Scientist: The target is a putative bacterial nucleic acid-binding protein containing a PIN domain.

Its sequence is: MKIVSNTGPIIALAKIGKLGLLKEIAPEVLIPLTIYRELFAKVGRESQVIDQALADFMRVTEVKEIDPVITIAIAGLDEGEKQAIALASTFSEELVLLLDDRAGRRVAQKLGFSTTGSIGVLLRLKEKGAIENVGLLLSEMRDRGYWLDDKVIEVAKRLAGEND

The starting minibinder is: KKKKKKKKRKKSLRRRNRRLIRWFTMVDALADAADSDDDDDDDDDDDDDDGDTLLTKLNDGELDHWIDYLRDFLRAI

The two are predicted to dock like this:
């Protein structure tokens, strides 16, 4: 199984020190080359953690020619989401798109791709015993600028068994 | 024997991966349904014609049911 991601979830996980745990979910995490360069314009100290991941389980991959149907369907999305979906469309194997925005996830799902967000990642990591508290990490992500609705955090905490 | 065992293990991993991928999709749908603002881009989209349509808007009882279901689903993976 592969993960294909845009930059938002990678930055978010790096900022809370949990990027390295993505390899517990998938042995290979791909990011598009086009958005890789912009990644380091948006990070500071997180660049070291991202470089460590790139030396281990994370890969920068060039997007090749894609089906024009894909190009048309993604045209209204942010560049990071466009590039992640475009990259995913070049593989025929099992993969999940890690996208942090609902608009990109919905377009990907209509195209037949499976998706997840940071919440699904953290819930799986807790189930595997790799982290202890999903709600705490989600609160930390929001404190570091990642947008999360309070009601969404509450549902995530209930899914993790952390309420009450 | 070793080659057959490796093939059987690979097939079992692919089945588990498909279940995990489905779980991710259902968790996303539940989280999106819980977003209280009824995102204008997402509300009442008639293109939802599978199980995910049930998660568009949930009362408290429906939410409780889906949370229990998804937790059990993950444990079974």
């Amino acid at each position: 199984m592969k993960i294909v991601s845009n930059t938002g979830p990678i930055i978010a996980l790096a900022k809370i020190g949990k990027l390295g745990l993505l390899k517990e979910i998938a042995p290979e995490v791909l990011i598009p080359l086009t958005i890789y360069r912009e990644l380091f314009a948006k990070v500071g100290r997180e660049s070291q953690v991202i470089d460590q991941a790139l030396a281990d389980f994370m890969r920068v991959t060039e997007v090749k020619e894609i089906d024009p149907v894909i190009t048309i369907a993604i045209a209204g999305l942010d560049e990071g989401e466009k590039q992640a979906i475009a990259l995913a469309s070049t593989f025929s194997e099992e993969l999940v798109l890690l996208l942090d925005d609902r608009a990109g996830r919905r377009v990907a799902q209509k195209l037949g791709f499976s998706t997840t967000g940071s919440i699904g990642v953290l819930l799986r990591l807790k189930e595997k015993g790799a982290i202890e508290n999903v709600g705490l990490l989600l609160s930390e992500m929001r404190d570091r600028g990642y947008w999360l609705d309070d009601k969404v955090i509450e549902v995530a905490k209930r899914l993790a068994g952390e309420n009450d | 024997k070793k080659k057959k065992k490796k093939k059987k293990r690979k097939k079992s991993l692919r089945r588990r991966n498909r279940r995990l991928i489905r779980w991710f999709t259902m968790v996303d749908a539940l989280a999106d349904a819980a977003d209280s603002d009824d995102d204008d881009d997402d509300d009442d989209d008639d293109d939802d014609d599978d199980g995910d349509t049930l998660l568009t808007k949930l009362n408290d009882g429906e939410l409780d049911h889906w949370i229990d279901y998804l937790r059990d689903f993950l444990r079974a993976i």

Colleague: Every structure, gain, loss and tie here is a computational estimate, not a measurement.

Scientist: Is the binder replacement p.Asp42Trp predicted to improve on the starting design?

Colleague: No, they are roughly equal. This loop aspartate only grazes target Arg106, and tryptophan finds no lasting partner, so the start remains the current lead.

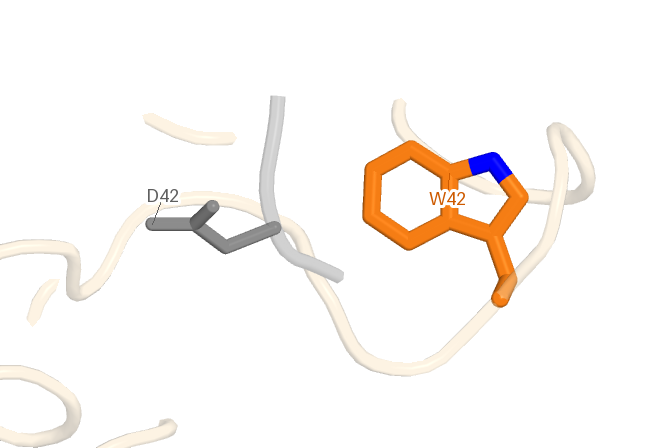
The p.Asp42Trp site, with the old side chain gray and the new orange; target residues, blue in other close-ups, are too distant to appear. The close-ups each come from a single predicted structure, whose polar contacts are dashed; the discussion ignores those that don't recur across predictions.

Scientist: How does predicted affinity change with p.Asp28Phe, p.Asp45Tyr and p.Asp64Gln?

Colleague: It falls sharply, and no reliable complex emerges. The aspartates form salt bridges to target Arg105, Arg106, Lys110 and Arg158, and binder Asp28 also hydrogen-bonds to target Thr115, Thr116 and Gly117. Removing these charges together may be too costly.

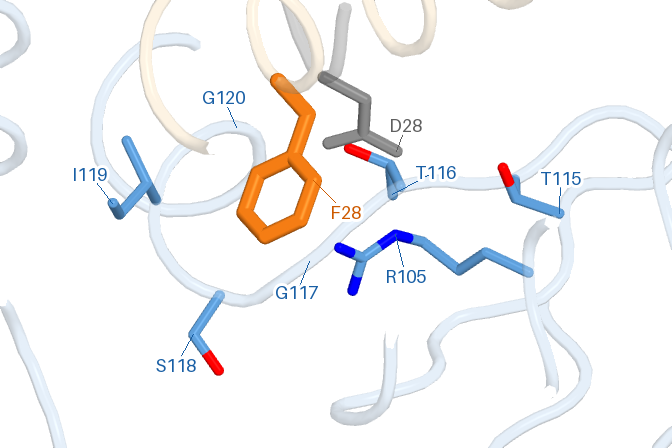
The p.Asp28Phe site with target Arg105, Thr115 and Thr116.

Scientist: Can a variant with p.Thr25Pro, p.Ala31Pro and p.Asp35Asn out-bind the current lead?

Colleague: No, it is predicted to fall far short. Binder Thr25 lies in the first helix near target Thr115, with the two loop positions near target Val152. Proline may distort that helix, but there is no dependable structure to check.

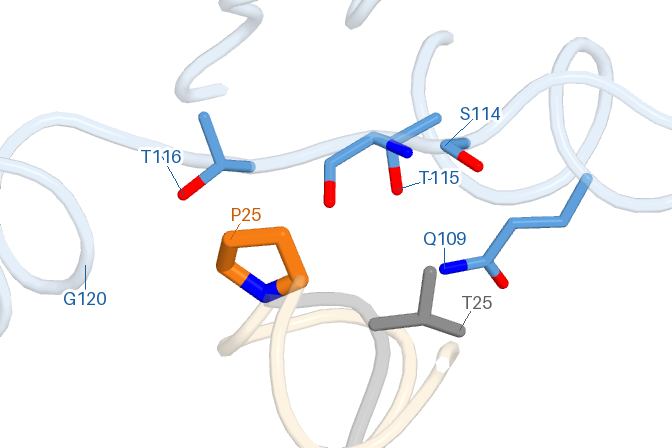
The p.Thr25Pro site with target Gln109, Ser114 and Thr115.

Scientist: How does p.Val27Lys rank against the current lead?

Colleague: Far below it in predicted binding, with no clear placement. This first-helix valine lightly touches target Ile119, Leu123 and Leu159, a nonpolar patch that probably accommodates a charge poorly.

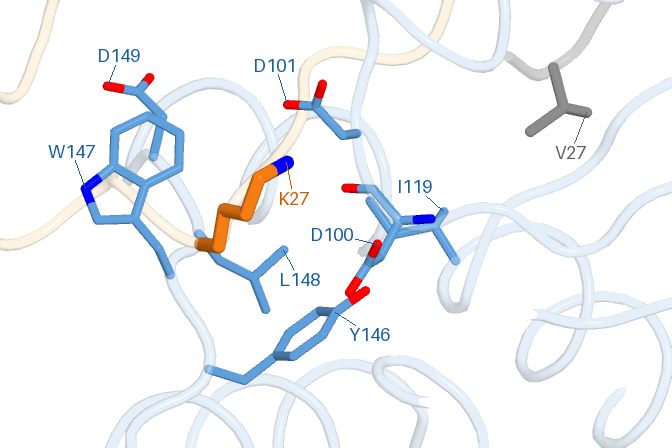
The p.Val27Lys variant overlaid on the earlier pose, with target Asp100, Ile119 and Trp147.

Scientist: Does p.Asn17Gly enhance binding?

Colleague: No, it reduces predicted binding. The first-helix asparagine rests against target Met1. Glycine loses that contact, though binder Leu20 picks it up, and its flexibility may also weaken the helix.

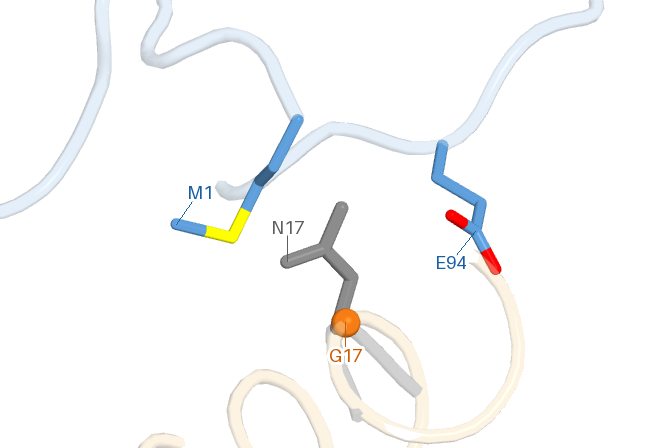
The p.Asn17Gly site with target Met1 and Glu94.

Scientist: Is p.Leu74Asn predicted to be an improvement?

Colleague: Yes, and it becomes the current lead. In the second helix, leucine simply lies against target Glu127. Asparagine keeps that contact and hydrogen-bonds to target Arg124 and the Leu123 backbone, suggesting that an amide suits this polar spot. Binder Trp23 and Ile77 also settle against target Arg124.

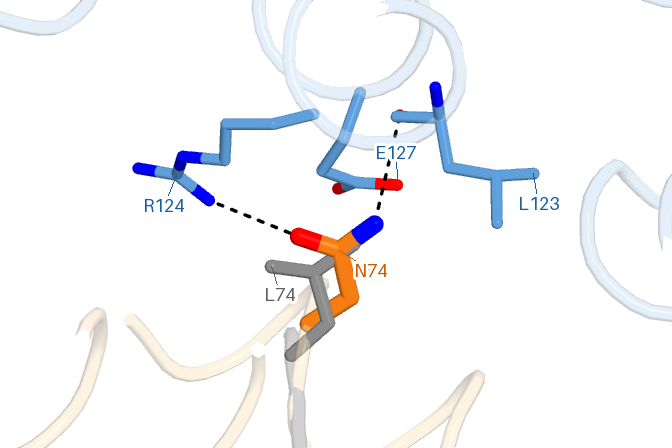
The p.Leu74Asn site with target Leu123, Arg124 and Glu127.

Scientist: What happens to predicted affinity with p.Asp28Ser, p.Ala29Ile and p.Asp60Glu?

Colleague: It rises, and all three carry forward. In the first helix, Ser28 keeps a hydrogen bond to target Thr115 but releases Thr116, while Ile29 brushes target Gln109. In the second, the longer Glu60 reaches target Arg158 for a salt bridge. Binder Thr25 also gains a backbone-to-backbone hydrogen bond with target Thr115. No single replacement can take the credit.

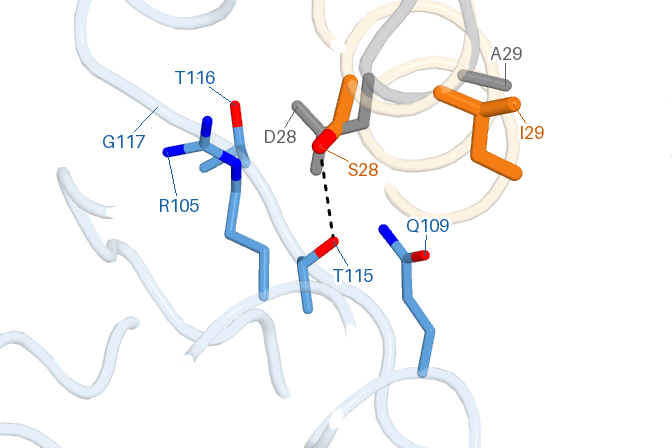
The p.Asp28Ser and p.Ala29Ile sites with target Arg105, Gln109 and Thr115.

Scientist: Can p.Arg71Gln, p.Asn74Asp and p.Ile77Val together beat the current lead?

Colleague: No, predicted binding falls far short, without a trustworthy pose. In the lead, Arg71 touches target Leu159 and Ile77 touches target Arg124. Aspartate at binder position 74 cannot donate asparagine's side-chain hydrogen bond and brings negative charge near target Glu127, which may contribute.

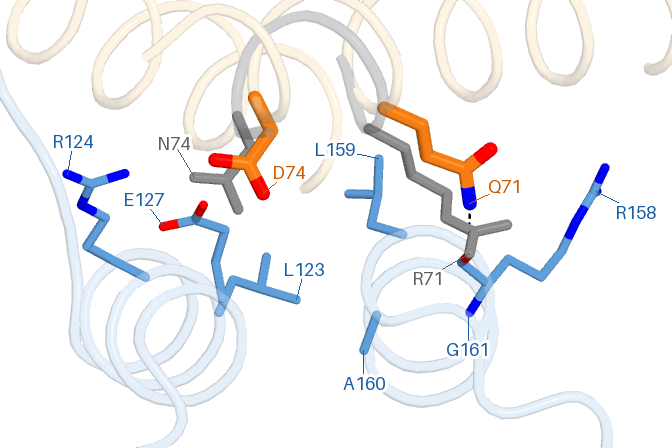
The p.Asn74Asp and p.Arg71Gln sites with target Arg124, Glu127 and Leu159.

Scientist: Where does the step with p.Val27Leu, p.Leu63Gln and p.Ile67Val rank?

Colleague: Far below the lead in predicted binding, with its placement uncertain. The original residues face target Leu123, Val155, Arg158 and Leu159. Changing size and polarity across both helices plausibly spoils their fit to this largely nonpolar surface.

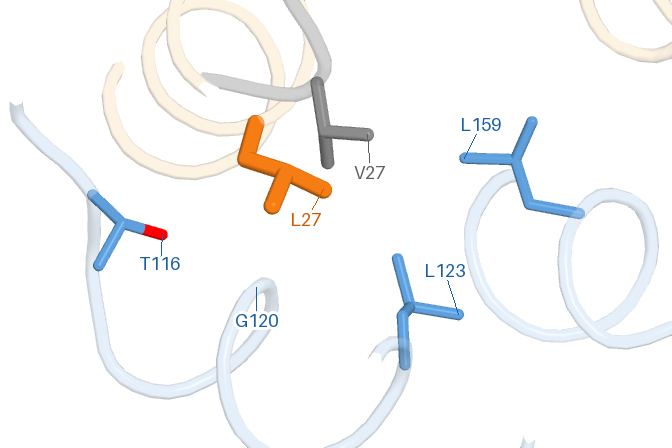
The p.Val27Leu site with target Gly120, Leu123 and Leu159.

Scientist: Do p.Leu20Val, p.Ile21Val and p.Leu63Glu enhance binding?

Colleague: No, predicted binding weakens. Both shorter first-helix residues still touch target Met1, but Val20 loses target Arg124, and Val21 trades target Glu94 and Leu95 for Ser114. Binder Glu63 hardly reaches target Val155 and Arg158. Looser packing is a likely cause.

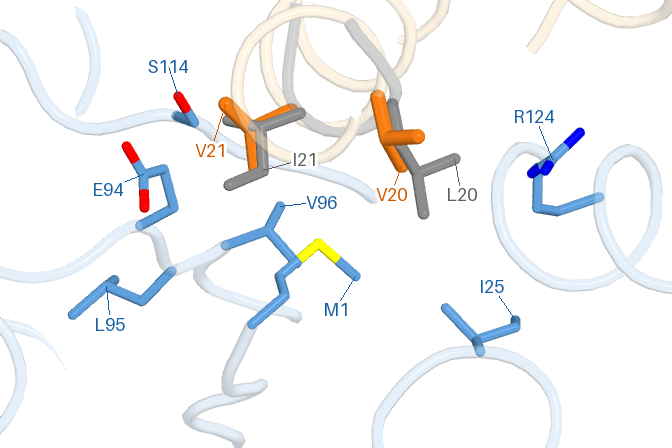
The p.Ile21Val and p.Leu20Val sites with target Met1, Glu94 and Arg124.

Scientist: Are p.Arg18His, p.Leu20Glu and p.Asp39Glu predicted to improve on the lead?

Colleague: No, they are a large step backward, yielding no convincing complex. In the lead, Arg18 pairs with target Glu94, loop Asp39 pairs with target Arg102, and Leu20 contacts target Met1 and Arg124. Mostly neutral histidine could forfeit a salt bridge, and glutamate may replace leucine's packing poorly.

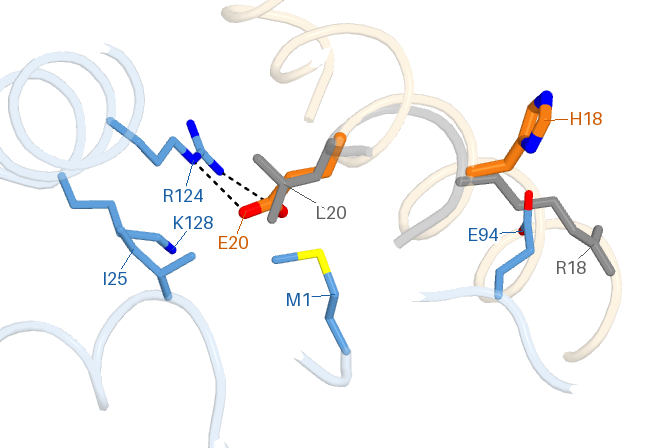
The p.Leu20Glu and p.Arg18His sites with target Met1, Glu94 and Arg124.

Scientist: Describe the change in predicted affinity from p.Leu70Phe.

Colleague: It falls steeply. This second-helix leucine sits against target Leu159. Phenylalanine is also hydrophobic, so its larger, rigid ring is the likely problem, though no reliable pose shows a clash.

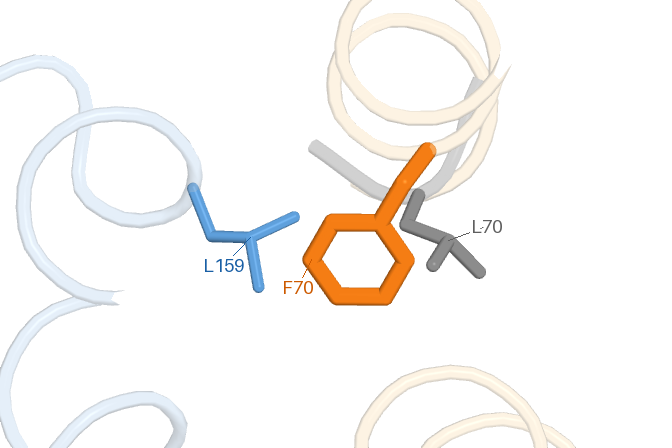
The p.Leu70Phe site with target Leu159.

Scientist: Can a variant with p.Asn17Leu, p.Asp35Gln and p.Ile77Ser out-bind the lead?

Colleague: No, it is predicted to fall short. Binder Leu17 still touches target Met1, while Gln35 removes a like-charge pairing with target Asp149 and reaches Trp147. However, binder Ser77 leaves target Arg124, and binder Asn74 loses its hydrogen bonds to that arginine. Those losses may outweigh the gains.

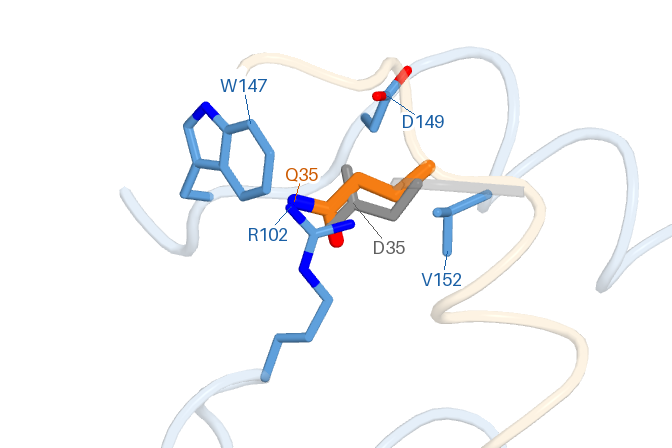
The p.Asp35Gln site with target Trp147, Asp149 and Val152.

Scientist: How should p.Asp40Gln be ranked?

Colleague: Level with the lead in predicted binding, so it is not kept. The loop aspartate only skims target Arg102 and Arg106, and glutamine makes no stable contact.

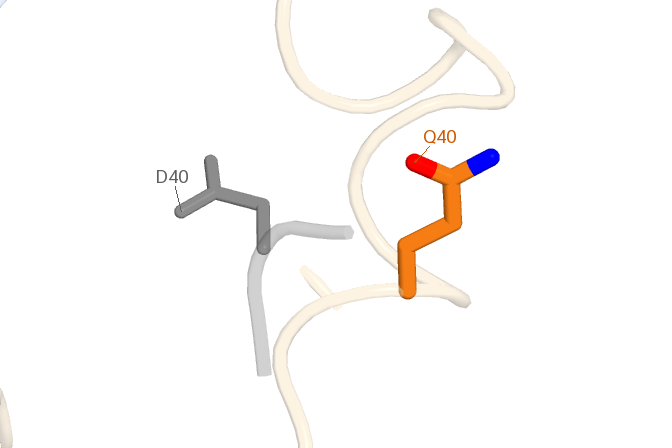
The p.Asp40Gln site, with the old binder overlaid on the new pose.

Scientist: Do p.Ala34Ile, p.Asp37Gly and p.Leu63Ile enhance binding?

Colleague: No, predicted binding is about the same, and the lead stands. In the loop, Ile34 adds contacts with target Lys151 and Val152, but Gly37 gives up a salt bridge to that lysine. Binder Ile63 only grazes target Val155. The effects may cancel.

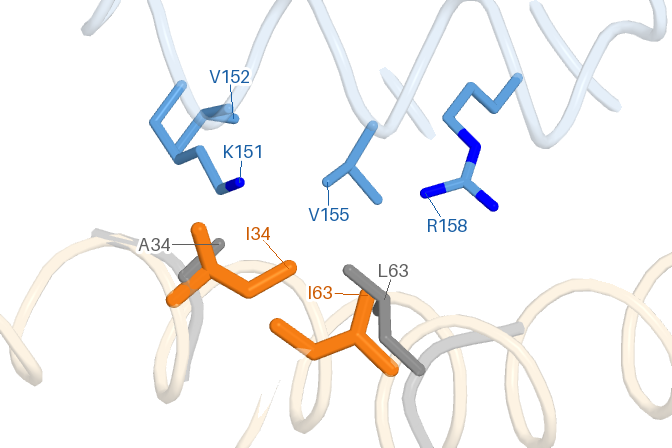
The p.Ala34Ile and p.Leu63Ile sites with target Lys151, Val152 and Val155.

Scientist: Are p.Ile21Ala, p.Ala31Leu and p.Asp32Val a predicted improvement?

Colleague: Yes, and all three join the current lead. Where binder Ala31 scarcely reaches target Val152, leucine nestles among target Ile119, Val152, Val155, Ala156 and Leu159, and its backbone hydrogen-bonds to target Arg105. Binder Val32 loses aspartate's salt bridge to that arginine, and Ala21 sheds packing around target Met1. Filling the hydrophobic patch may outweigh these losses, though this step does not isolate it.

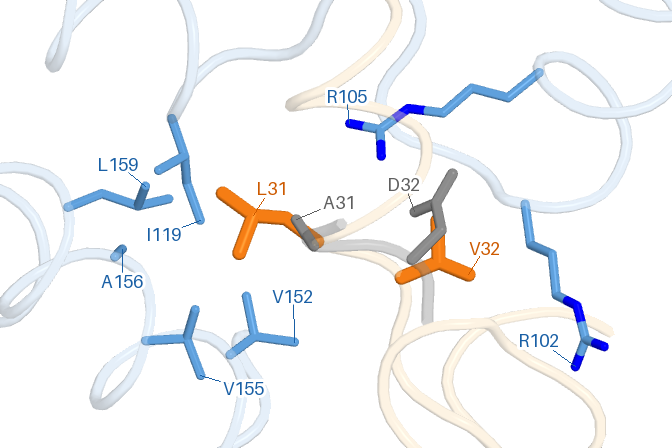
The p.Ala31Leu and p.Asp32Val sites with target Arg105, Ile119 and Val155.

Scientist: How does predicted affinity respond to p.Lys2Ser, p.Lys11Pro and p.Ala34Val?

Colleague: It holds steady, so the lead stays. Neither first-helix position engages the target before or after. Binder Val34 adds packing against target Val152 and Val155, and the contacts do not explain why no gain follows.

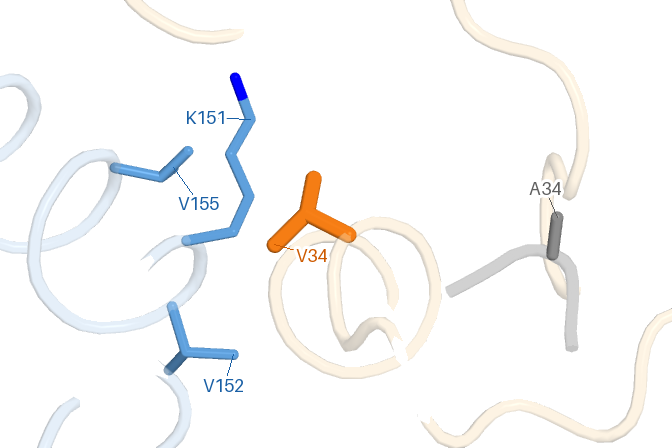
The p.Ala34Val site with target Lys151, Val152 and Val155.

Scientist: Which design is best overall?

Colleague: The one carrying p.Ile21Ala, p.Asp28Ser, p.Ala29Ile, p.Ala31Leu, p.Asp32Val, p.Asp60Glu and p.Leu74Asn. It is predicted to bind far better than the start, with a confidently modelled interface.

Its sequence is: KKKKKKKKRKKSLRRRNRRLARWFTMVSILLVAADSDDDDDDDDDDDDDDGDTLLTKLNEGELDHWIDYLRDFNRAI

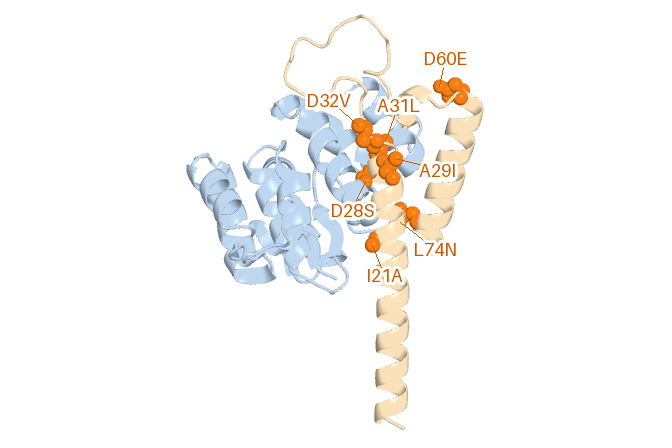
The whole final complex, with the target pale blue, the binder pale orange and the changed side chains as orange spheres.

Scientist: What does this target want from a binder?

Colleague: The predictions favor aliphatic side chains against the target's Val155 and Leu159 patch, supplied by binder Leu31, Leu63, Ile67 and Leu70. Along the first helix, hydrophobic Leu20, Trp23 and Phe24 cover the surface around target Met1, Leu123 and Arg124.

Around that packing, they favor matched polar groups: a small hydrogen-bonding residue at binder position 28 for target Thr115, acids at binder positions 60 and 64 for target Arg158, and asparagine at binder position 74 beside target Arg124, with binder Ile77 alongside. Only the asparagine's benefit is isolated.

They disfavor lysine at binder position 27, glycine at 17 and phenylalanine at 70. Combined steps also argue, less certainly, against proline at 25 or 31, polar residues at 63 and acids at 20 or 74. Replacements at loosely engaged loop positions such as 40 and 42 make little predicted difference.